# Side-chain replacements in a minibinder against a bacterial SIS domain-containing protein

The target is a bacterial SIS domain-containing protein.

Target sequence: MNIPYAAKQYLSELKEVLDDFNLEQFEKIVNLILNAYENEKQIFTMGNGGSASTASHFACDLNKGCCTNLEKKIKMICLNDNTPTLLAFANDVSYDVVFVEQLKNFFNPGDLVIGISGSGNSENVIKAIHHTKQNNGQTIGFSGFSGGKLAQMVDVPFVAKVDDIQKVEDIHMILVHMIMQAIYSALQPRGQK

Starting binder sequence: GRRVTLRQFMEKQYRRYKDGNSSPDSIEDFISFAEMLRAAPDPDAFFAQQANNEPDGDTPEQARAFLDDMIAKLRALAAERRRAEQ

Predicted structure:
Amino acid sequence: MNIPYAAKQYLSELKEVLDDFNLEQFEKIVNLILNAYENEKQIFTMGNGGSASTASHFACDLNKGCCTNLEKKIKMICLNDNTPTLLAFANDVSYDVVFVEQLKNFFNPGDLVIGISGSGNSENVIKAIHHTKQNNGQTIGFSGFSGGKLAQMVDVPFVAKVDDIQKVEDIHMILVHMIMQAIYSALQPRGQK
Amino acid sequence: GRRVTLRQFMEKQYRRYKDGNSSPDSIEDFISFAEMLRAAPDPDAFFAQQANNEPDGDTPEQARAFLDDMIAKLRALAAERRRAEQ
Repeated sequence: MNIPYAAKQYLSELKEVLDDFNLEQFEKIVNLILNAYENEKQIFTMGNGGSASTASHFACDLNKGCCTNLEKKIKMICLNDNTPTLLAFANDVSYDVVFVEQLKNFFNPGDLVIGISGSGNSENVIKAIHHTKQNNGQTIGFSGFSGGKLAQMVDVPFVAKVDDIQKVEDIHMILVHMIMQAIYSALQPRGQK
Repeated sequence: GRRVTLRQFMEKQYRRYKDGNSSPDSIEDFISFAEMLRAAPDPDAFFAQQANNEPDGDTPEQARAFLDDMIAKLRALAAERRRAEQ
């Protein structure tokens, strides 16, 4: 194996995917989050594996990064972060319900749910999205490959169209950081007029 | 709280997947969770709230070996189901 060549190949392939980055869907996602903020709605994130880390990081970026110095706060809740509750539902019911059962504890009509699934076919994410659609919530889905079931179900899908889960996860993290910067900019008091 | 060991938890999840009709993608999502447990300094600690911390409990090395076996079984199941989708 040629280690530098493998890294160059990885970066080259990632660049091609980034050249097709869907800025229209990005804008729709930012607008849904701003609308949830304006209407004081909760925003939920969830995912599996690397997408669990993305979901948790997203909540940190928005709750802290976007609104530290603001009186009105973003209310983002990552459903991966309460380990005892997640394990209890997985053990007593199934791993398929670990997000939807927690969502039922907090969800109100008008709340926003952001499901993150590299395959787009994660049953626990799909169940949370289905519940949200049945209960007057708004839905965003981050997926990869060809989008999966998630991309077909949500109000605003974002699909990282690449056949490599690591690059899907890279694109989702780039998306999260772009969202954070856009929301931060939108929420700061304007300077001199 | 309810007392559940890492072994009991994993065996129950494996049986649910084996006896059910979960997609290979959903099984792989659970494998990712199991790999997170394996990577922890003490995998059994996630379950230790009600555990005895008994001398008979798994060492971290024993817990990782058990998780490796369970993950291999889950991967085989996911692969079998993915072939059935072809």

All structures and binding effects reported here are computed predictions, and none has been measured.

## Trial 1: F30I

In this model, F30I appears to leave the binder far worse at binding the target. In the starting design, F30 on binder helix 2 lies against target Y95. The variant cannot be placed reliably on the target. Isoleucine is hydrophobic but shorter and branched near the backbone, so it probably cannot reproduce the contact between aromatic rings. The starting design remains the incumbent, the best design so far.

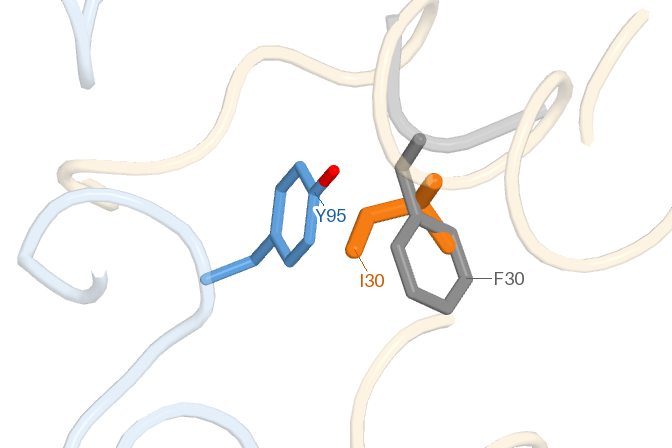
F30I beside target Y95, with the variant laid onto the earlier pose, the old side chain gray, the new one orange and the target blue. Throughout, dashed lines are the polar contacts of just the one model drawn; some don't hold up in repeat predictions, and the text doesn't count them.

## Trial 2: S26K

Consider S26K. Relative to the incumbent, predicted affinity is sharply lowered. Binder S26, on helix 2, hydrogen-bonds to the backbone of target E123, whereas the lysine variant has no dependable binding geometry. A long, charged side chain may fit poorly where the helix approaches this target loop so closely. Serine stays.

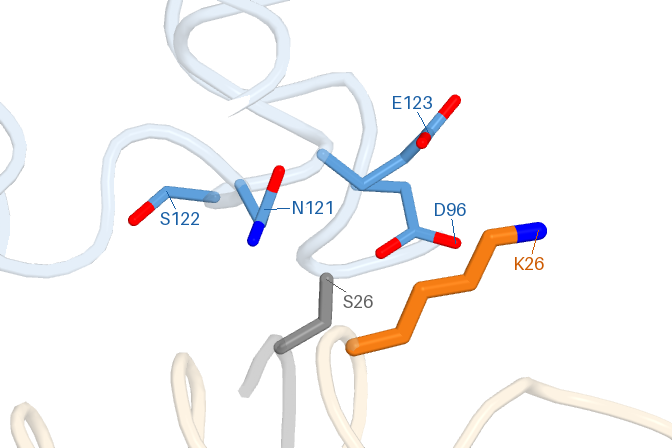
S26K with target D96, N121, S122 and E123.

## Trial 3: D25L

For binding to the target, D25L is predicted to be very harmful. Binder D25, on helix 2, rests against target loop residues S119 and N121 and hydrogen-bonds to the latter. Leucine is similar in size, but its side chain cannot form that bond, which may explain why no convincing complex emerges. The incumbent is unchanged.

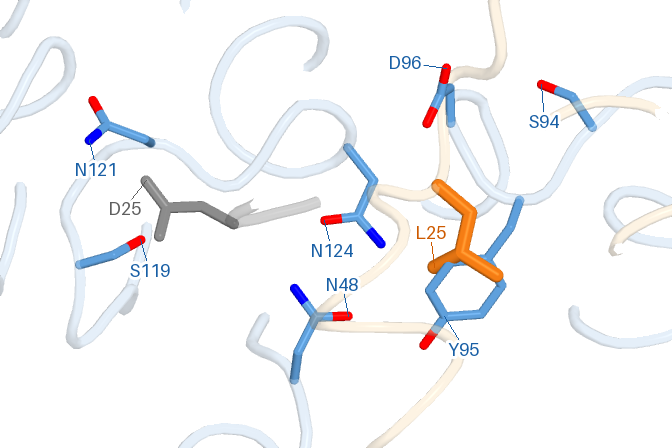
D25L, overlaid on the earlier pose, with target residues including S119, N121 and N124.

## Trial 4: F9I/Q13V/D29L

In summary, F9I/Q13V/D29L is a large setback for predicted binding and is discarded. On binder helix 1, F9 contacts target L87, A90 and N91, and Q13 hydrogen-bonds to the A90 backbone. On helix 2, D29 touches target N48 and hydrogen-bonds to S122. The variant gives up an aromatic ring along with these polar groups, and its placement is uncertain. The loss cannot be assigned to any one replacement.

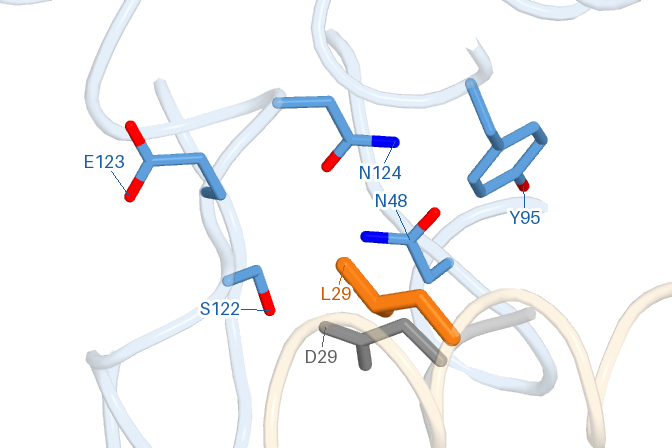
D29L, overlaid on the earlier pose, with target residues including N48 and S122.

## Trial 5: Q13N

By the model's reckoning, the Q13N variant is a stronger binder than the incumbent. Asparagine keeps the hydrogen bond from helix 1 to the backbone of target A90. Elsewhere, binder Y17 and S22 gain hydrogen bonds to target D96, and binder S26 gains one to the target N121 backbone. The shorter amide may let neighboring parts of the binder settle closer. Q13N is carried forward.

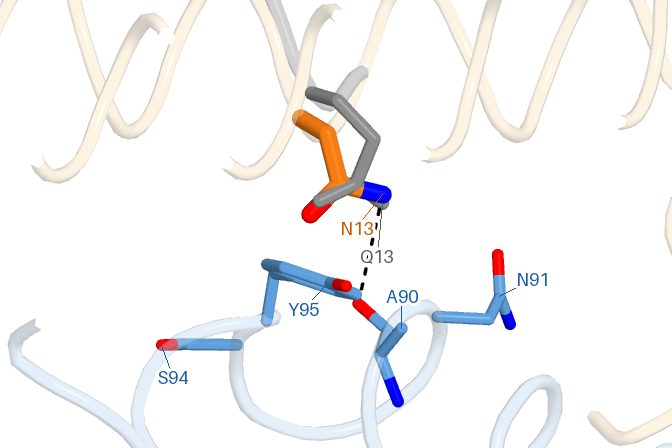
Q13N with target A90, N91, S94 and Y95.

## Trial 6: S26F

Here S26F is examined. Predicted binding is greatly diminished by it. In the incumbent, S26 hydrogen-bonds to the backbones of target N121 and E123. Phenylalanine substitutes a bulky ring for the hydroxyl, and no reliable bound arrangement is found. As with lysine, the side chain seems too large for this close approach. Serine is retained.

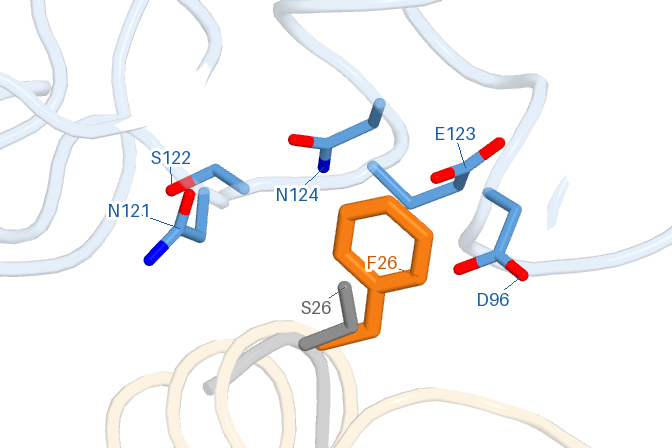
S26F, overlaid on the earlier pose, with target D96 and N121 through N124.

## Trial 7: F9N

In this model, F9N appears to make the binder much worse at binding, and it is dropped. The ring of binder F9 covers L87, A90 and N91 on a target helix, while the variant's position is unresolved. A small polar amide probably cannot supply the broad nonpolar surface that suits the target's leucine and alanine.

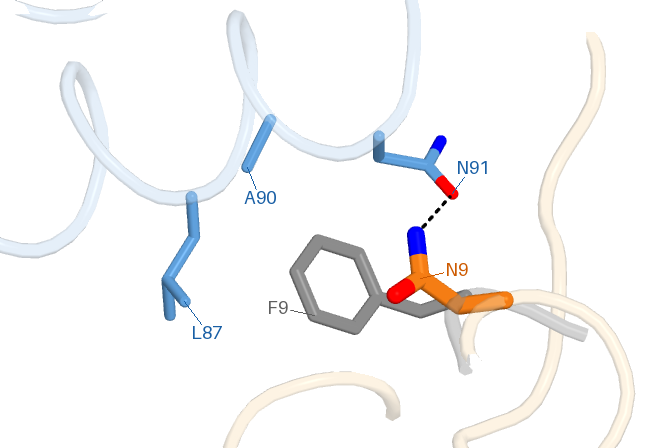
F9N with target L87, A90 and N91.

## Trial 8: R2K

Consider R2K. Relative to the incumbent, computed affinity is neither appreciably raised nor lowered. Binder loop residue R2 forms a salt bridge with target D92 in the starting design, but leans on target A88 in the incumbent. Lysine makes no persistent contact, and the bond from binder Y17 to target D96 also disappears. Neither lost interaction seems essential. Arginine stays.

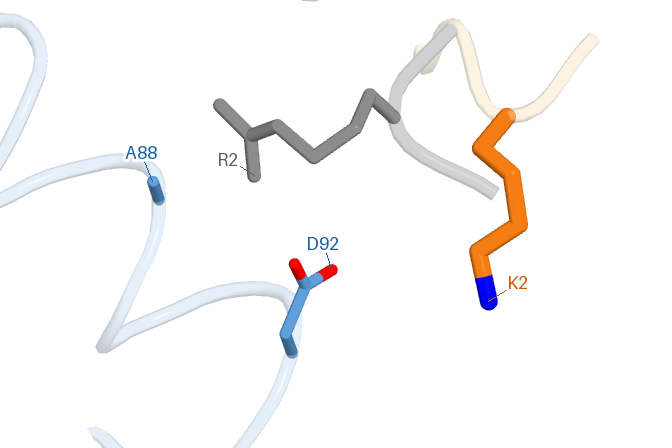
R2K with target A88 and D92.

## Trial 9: Q50V

For binding to the target, Q50V is predicted to be harmful. Q50 sits in a binder loop against target T83 and L87, and valine touches the same residues, so the contacts do not explain the decline. Greater hydrophobicity beside a target leucine is evidently not enough to help. The incumbent keeps glutamine.

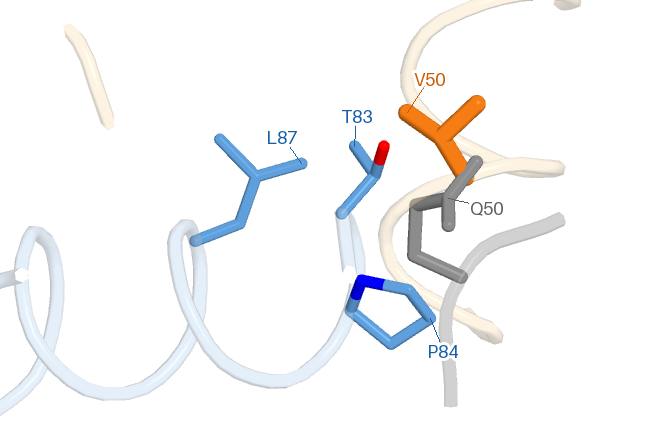
Q50V with target T83, P84 and L87.

## Trial 10: Q50H

In summary, Q50H is a neutral change in predicted binding. Histidine keeps the contact with target T83 and exchanges L87 for P84, while binder Y17 and S22 lose their hydrogen bonds to target D96. Histidine may be tolerated better than valine because it preserves more of glutamine's reach and polarity. It is not adopted.

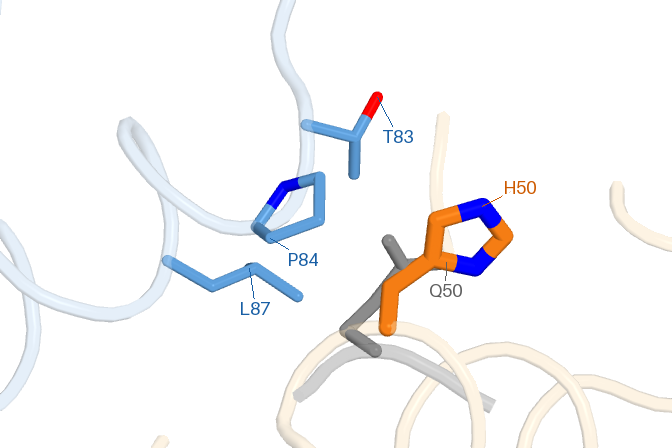
Q50H with target T83, P84 and L87.

## Trial 11: F9Q/N13Q/S32Q

By the model's reckoning, the F9Q/N13Q/S32Q variant is a far weaker binder than the incumbent. It removes the ring lying on target L87, A90 and N91, reverses Q13N, and enlarges S32, a helix 2 residue that only grazes target G49. No trustworthy complex results. Trials 5 and 7 make positions 13 and 9 plausible contributors, but their effects are not separated here. The incumbent stands.

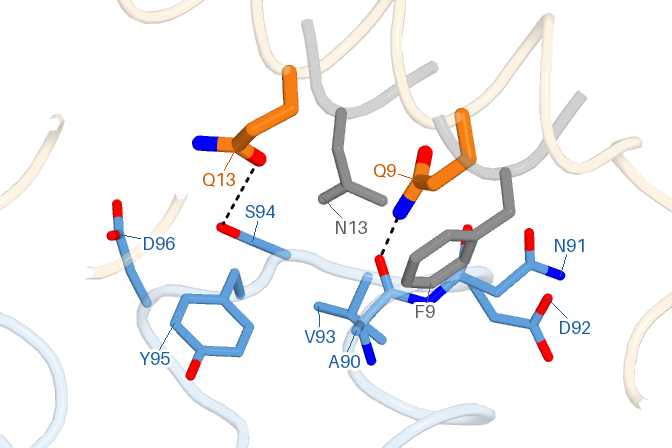
F9Q and N13Q with target A90 through D96.

## Trial 12: R16K

Here R16K is examined. Modelled binding is diminished by it. R16, on binder helix 1, hydrogen-bonds to the backbones of target A90, N91 and V93 and rests on S94. Lysine keeps those bonding partners but rests on V93, and the bonds from binder Y17 to target D96 and binder S26 to target N121 are lost. Arginine's flat guanidinium group may engage the backbone carbonyls with better geometry than a single amine. R16 stays.

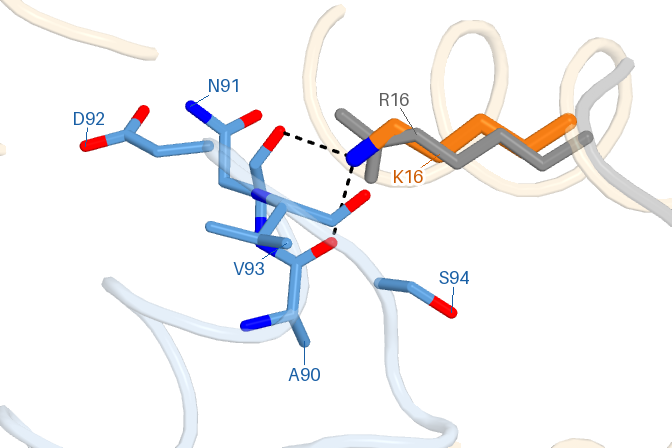
R16K with target A90 through S94.

## Trial 13: D25P

In this model, D25P appears to leave the binder far less able to bind. Proline removes the carboxylate with which binder D25 can hydrogen-bond to target N121, and it may also distort helix 2. The variant has no well-defined placement. Together with D25L, this suggests that the target loop favors a polar partner here. Aspartate is retained.

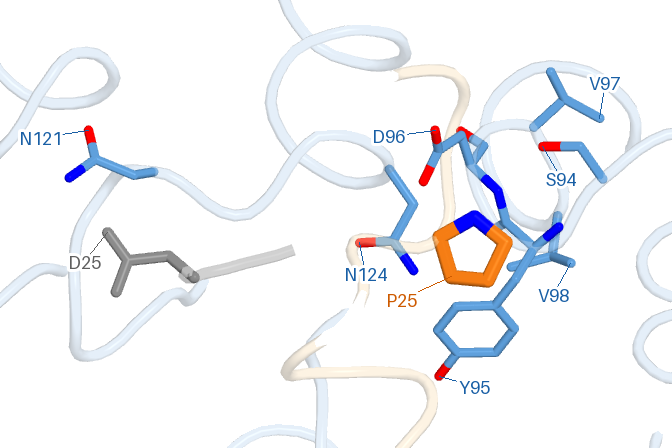
D25P, overlaid on the earlier pose, with target S94 through V98, N121 and N124.

## Trial 14: V4M

Consider V4M. Relative to the incumbent, predicted affinity is raised. Valine in this binder loop touches only target N91, whereas methionine also reaches L87 and A88. Nearby, binder R2 gains contact with target D92. The longer, flexible side chain probably helps by covering more nonpolar surface on the target helix. The Q13N/V4M design becomes the incumbent.

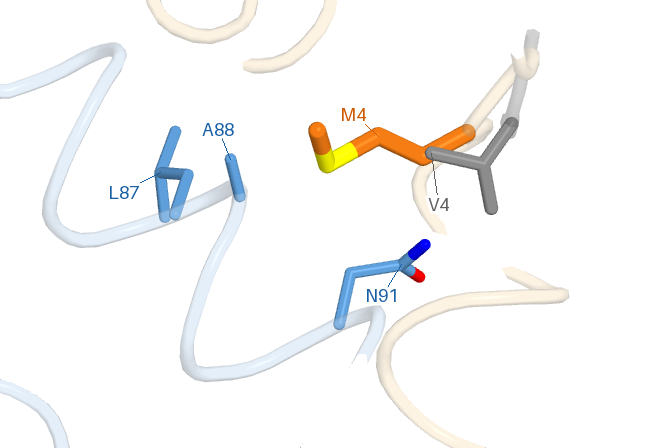
V4M with target L87, A88 and N91.

## Trial 15: M4V/F33L/A51G

For binding to the target, M4V/F33L/A51G is predicted to be beneficial. Binder position 4 returns to valine and again touches only target N91. On helix 2, L33 meets target L86, L87 and Y95, as phenylalanine does. At binder loop position 51, a glancing contact shifts from target L87 to P84.

Elsewhere, binder K12 gains a hydrogen bond to the target N91 backbone, and binder Q50 gains packing against target P84 and L87. Binder R16 loses its packing against target V93, and the bonds from binder S22 and S26 to target D96 and N121, respectively, disappear.

Leucine may fit the hydrophobic patch more comfortably, or glycine may let the loop around Q50 adjust, but no variant isolates either effect. Nor does the result show that valine outperforms methionine. All three replacements are carried forward.

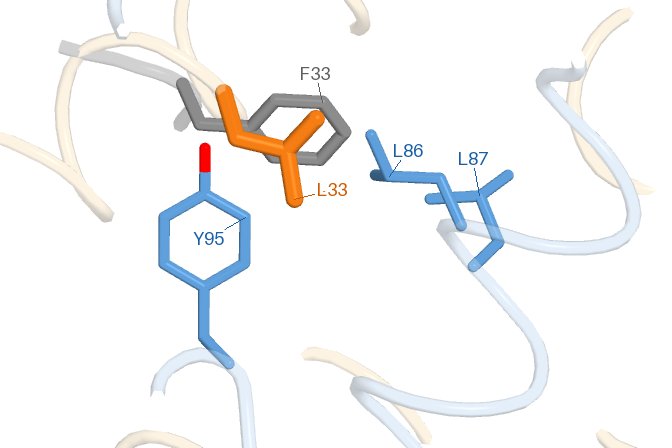
F33L with target L86, L87 and Y95.

## Trial 16: R16I

In summary, R16I is a setback for predicted binding. Isoleucine loses arginine's hydrogen bonds to the backbones of target A90, N91 and V93, and merely brushes V93 and S94. With R16K, this suggests that the site rewards both reach and a broad hydrogen-bond donor group. Arginine is kept.

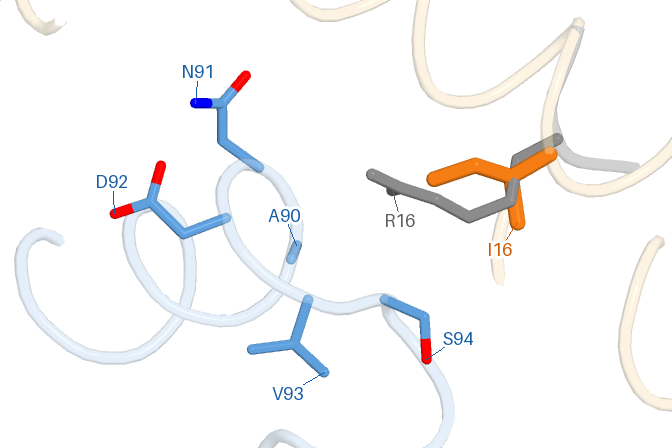
R16I with target A90 through S94.

## Trial 17: Q8E/S26N/E54L

By the model's reckoning, the Q8E/S26N/E54L variant is about as good a binder as the incumbent. Binder positions 8, on helix 1, and 54, in a loop, have no lasting target contact before or after. N26 keeps the backbone hydrogen bond to target E123 and also packs against that residue. Binder L37 gains contact with target L87, while binder D25 loses its bond and packing with target N121.

Gains and losses may offset each other. In this combination at least, a compact polar residue seems acceptable at position 26. The incumbent is unchanged.

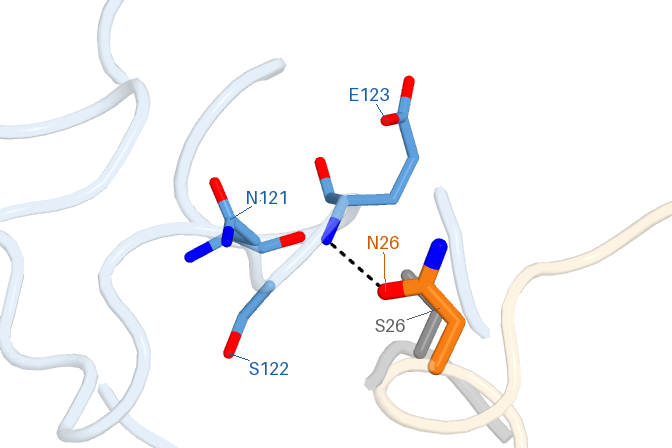
S26N with target N121, S122 and E123.

## Trial 18: V4I

Here V4I is examined. Predicted binding is essentially unaffected by it. Like valine, isoleucine in this binder loop contacts only target N91. It apparently lacks the reach that brings methionine to target L87 and A88. Valine stays.

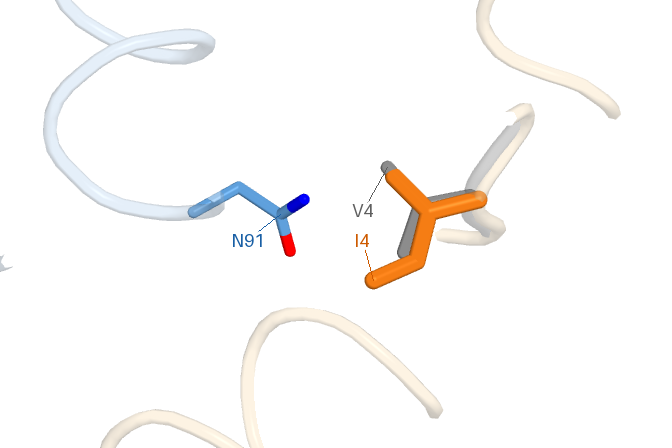
V4I with target N91.

## Final design and target preferences

The best design overall is that of trial 15. It differs from the start by Q13N/F33L/A51G and is predicted to bind far better, with a confidently modelled interface.

Final binder sequence: GRRVTLRQFMEKNYRRYKDGNSSPDSIEDFISLAEMLRAAPDPDAFFAQQGNNEPDGDTPEQARAFLDDMIAKLRALAAERRRAEQ

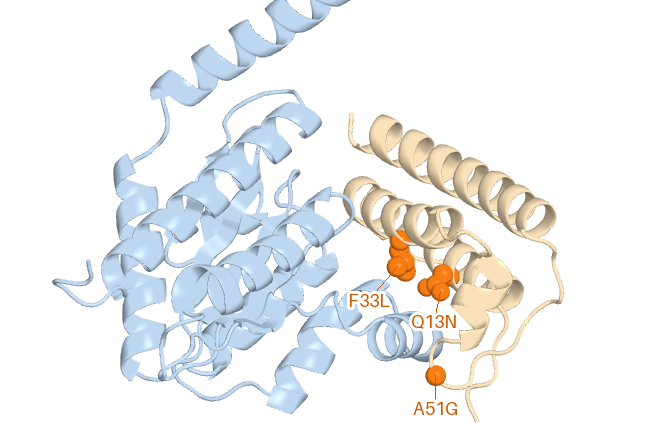
The final complex, with the target pale blue, the binder pale orange and the side chains that differ from the start as orange spheres.

The predictions favor hydrophobic coverage of the target's helical surface. Binder F9 lies on target L87, A90 and N91, F30 on Y95, and L33 on L86, L87 and Y95. Phenylalanine is preferred at positions 9 and 30, while either leucine or phenylalanine serves at 33. On helix 3, binder F46 and F47 contact target T83 and L87, respectively, although neither is varied. At the edge, binder position 50 does better with glutamine or histidine than with valine. Position 4 accepts valine or isoleucine, and methionine helps as a single replacement but is untested alongside F33L/A51G.

Around this patch, the predictions favor well-fitted hydrogen bonds, often to the target backbone. These call for arginine at binder position 16, facing target A90, N91 and V93, aspartate at 25, facing N121, and a small polar residue at 26, facing E123. Binder K12 and D29 add bonds to target N91 and S122, respectively, though neither is tested alone. Asparagine is preferred to glutamine at 13, even though its own bond is not evident in the final complex. The replacements to avoid, by these predictions, are those that remove the rings at 9 or 30, put long or bulky side chains at 26, make 25 nonpolar, or exchange R16, even for lysine of the same charge.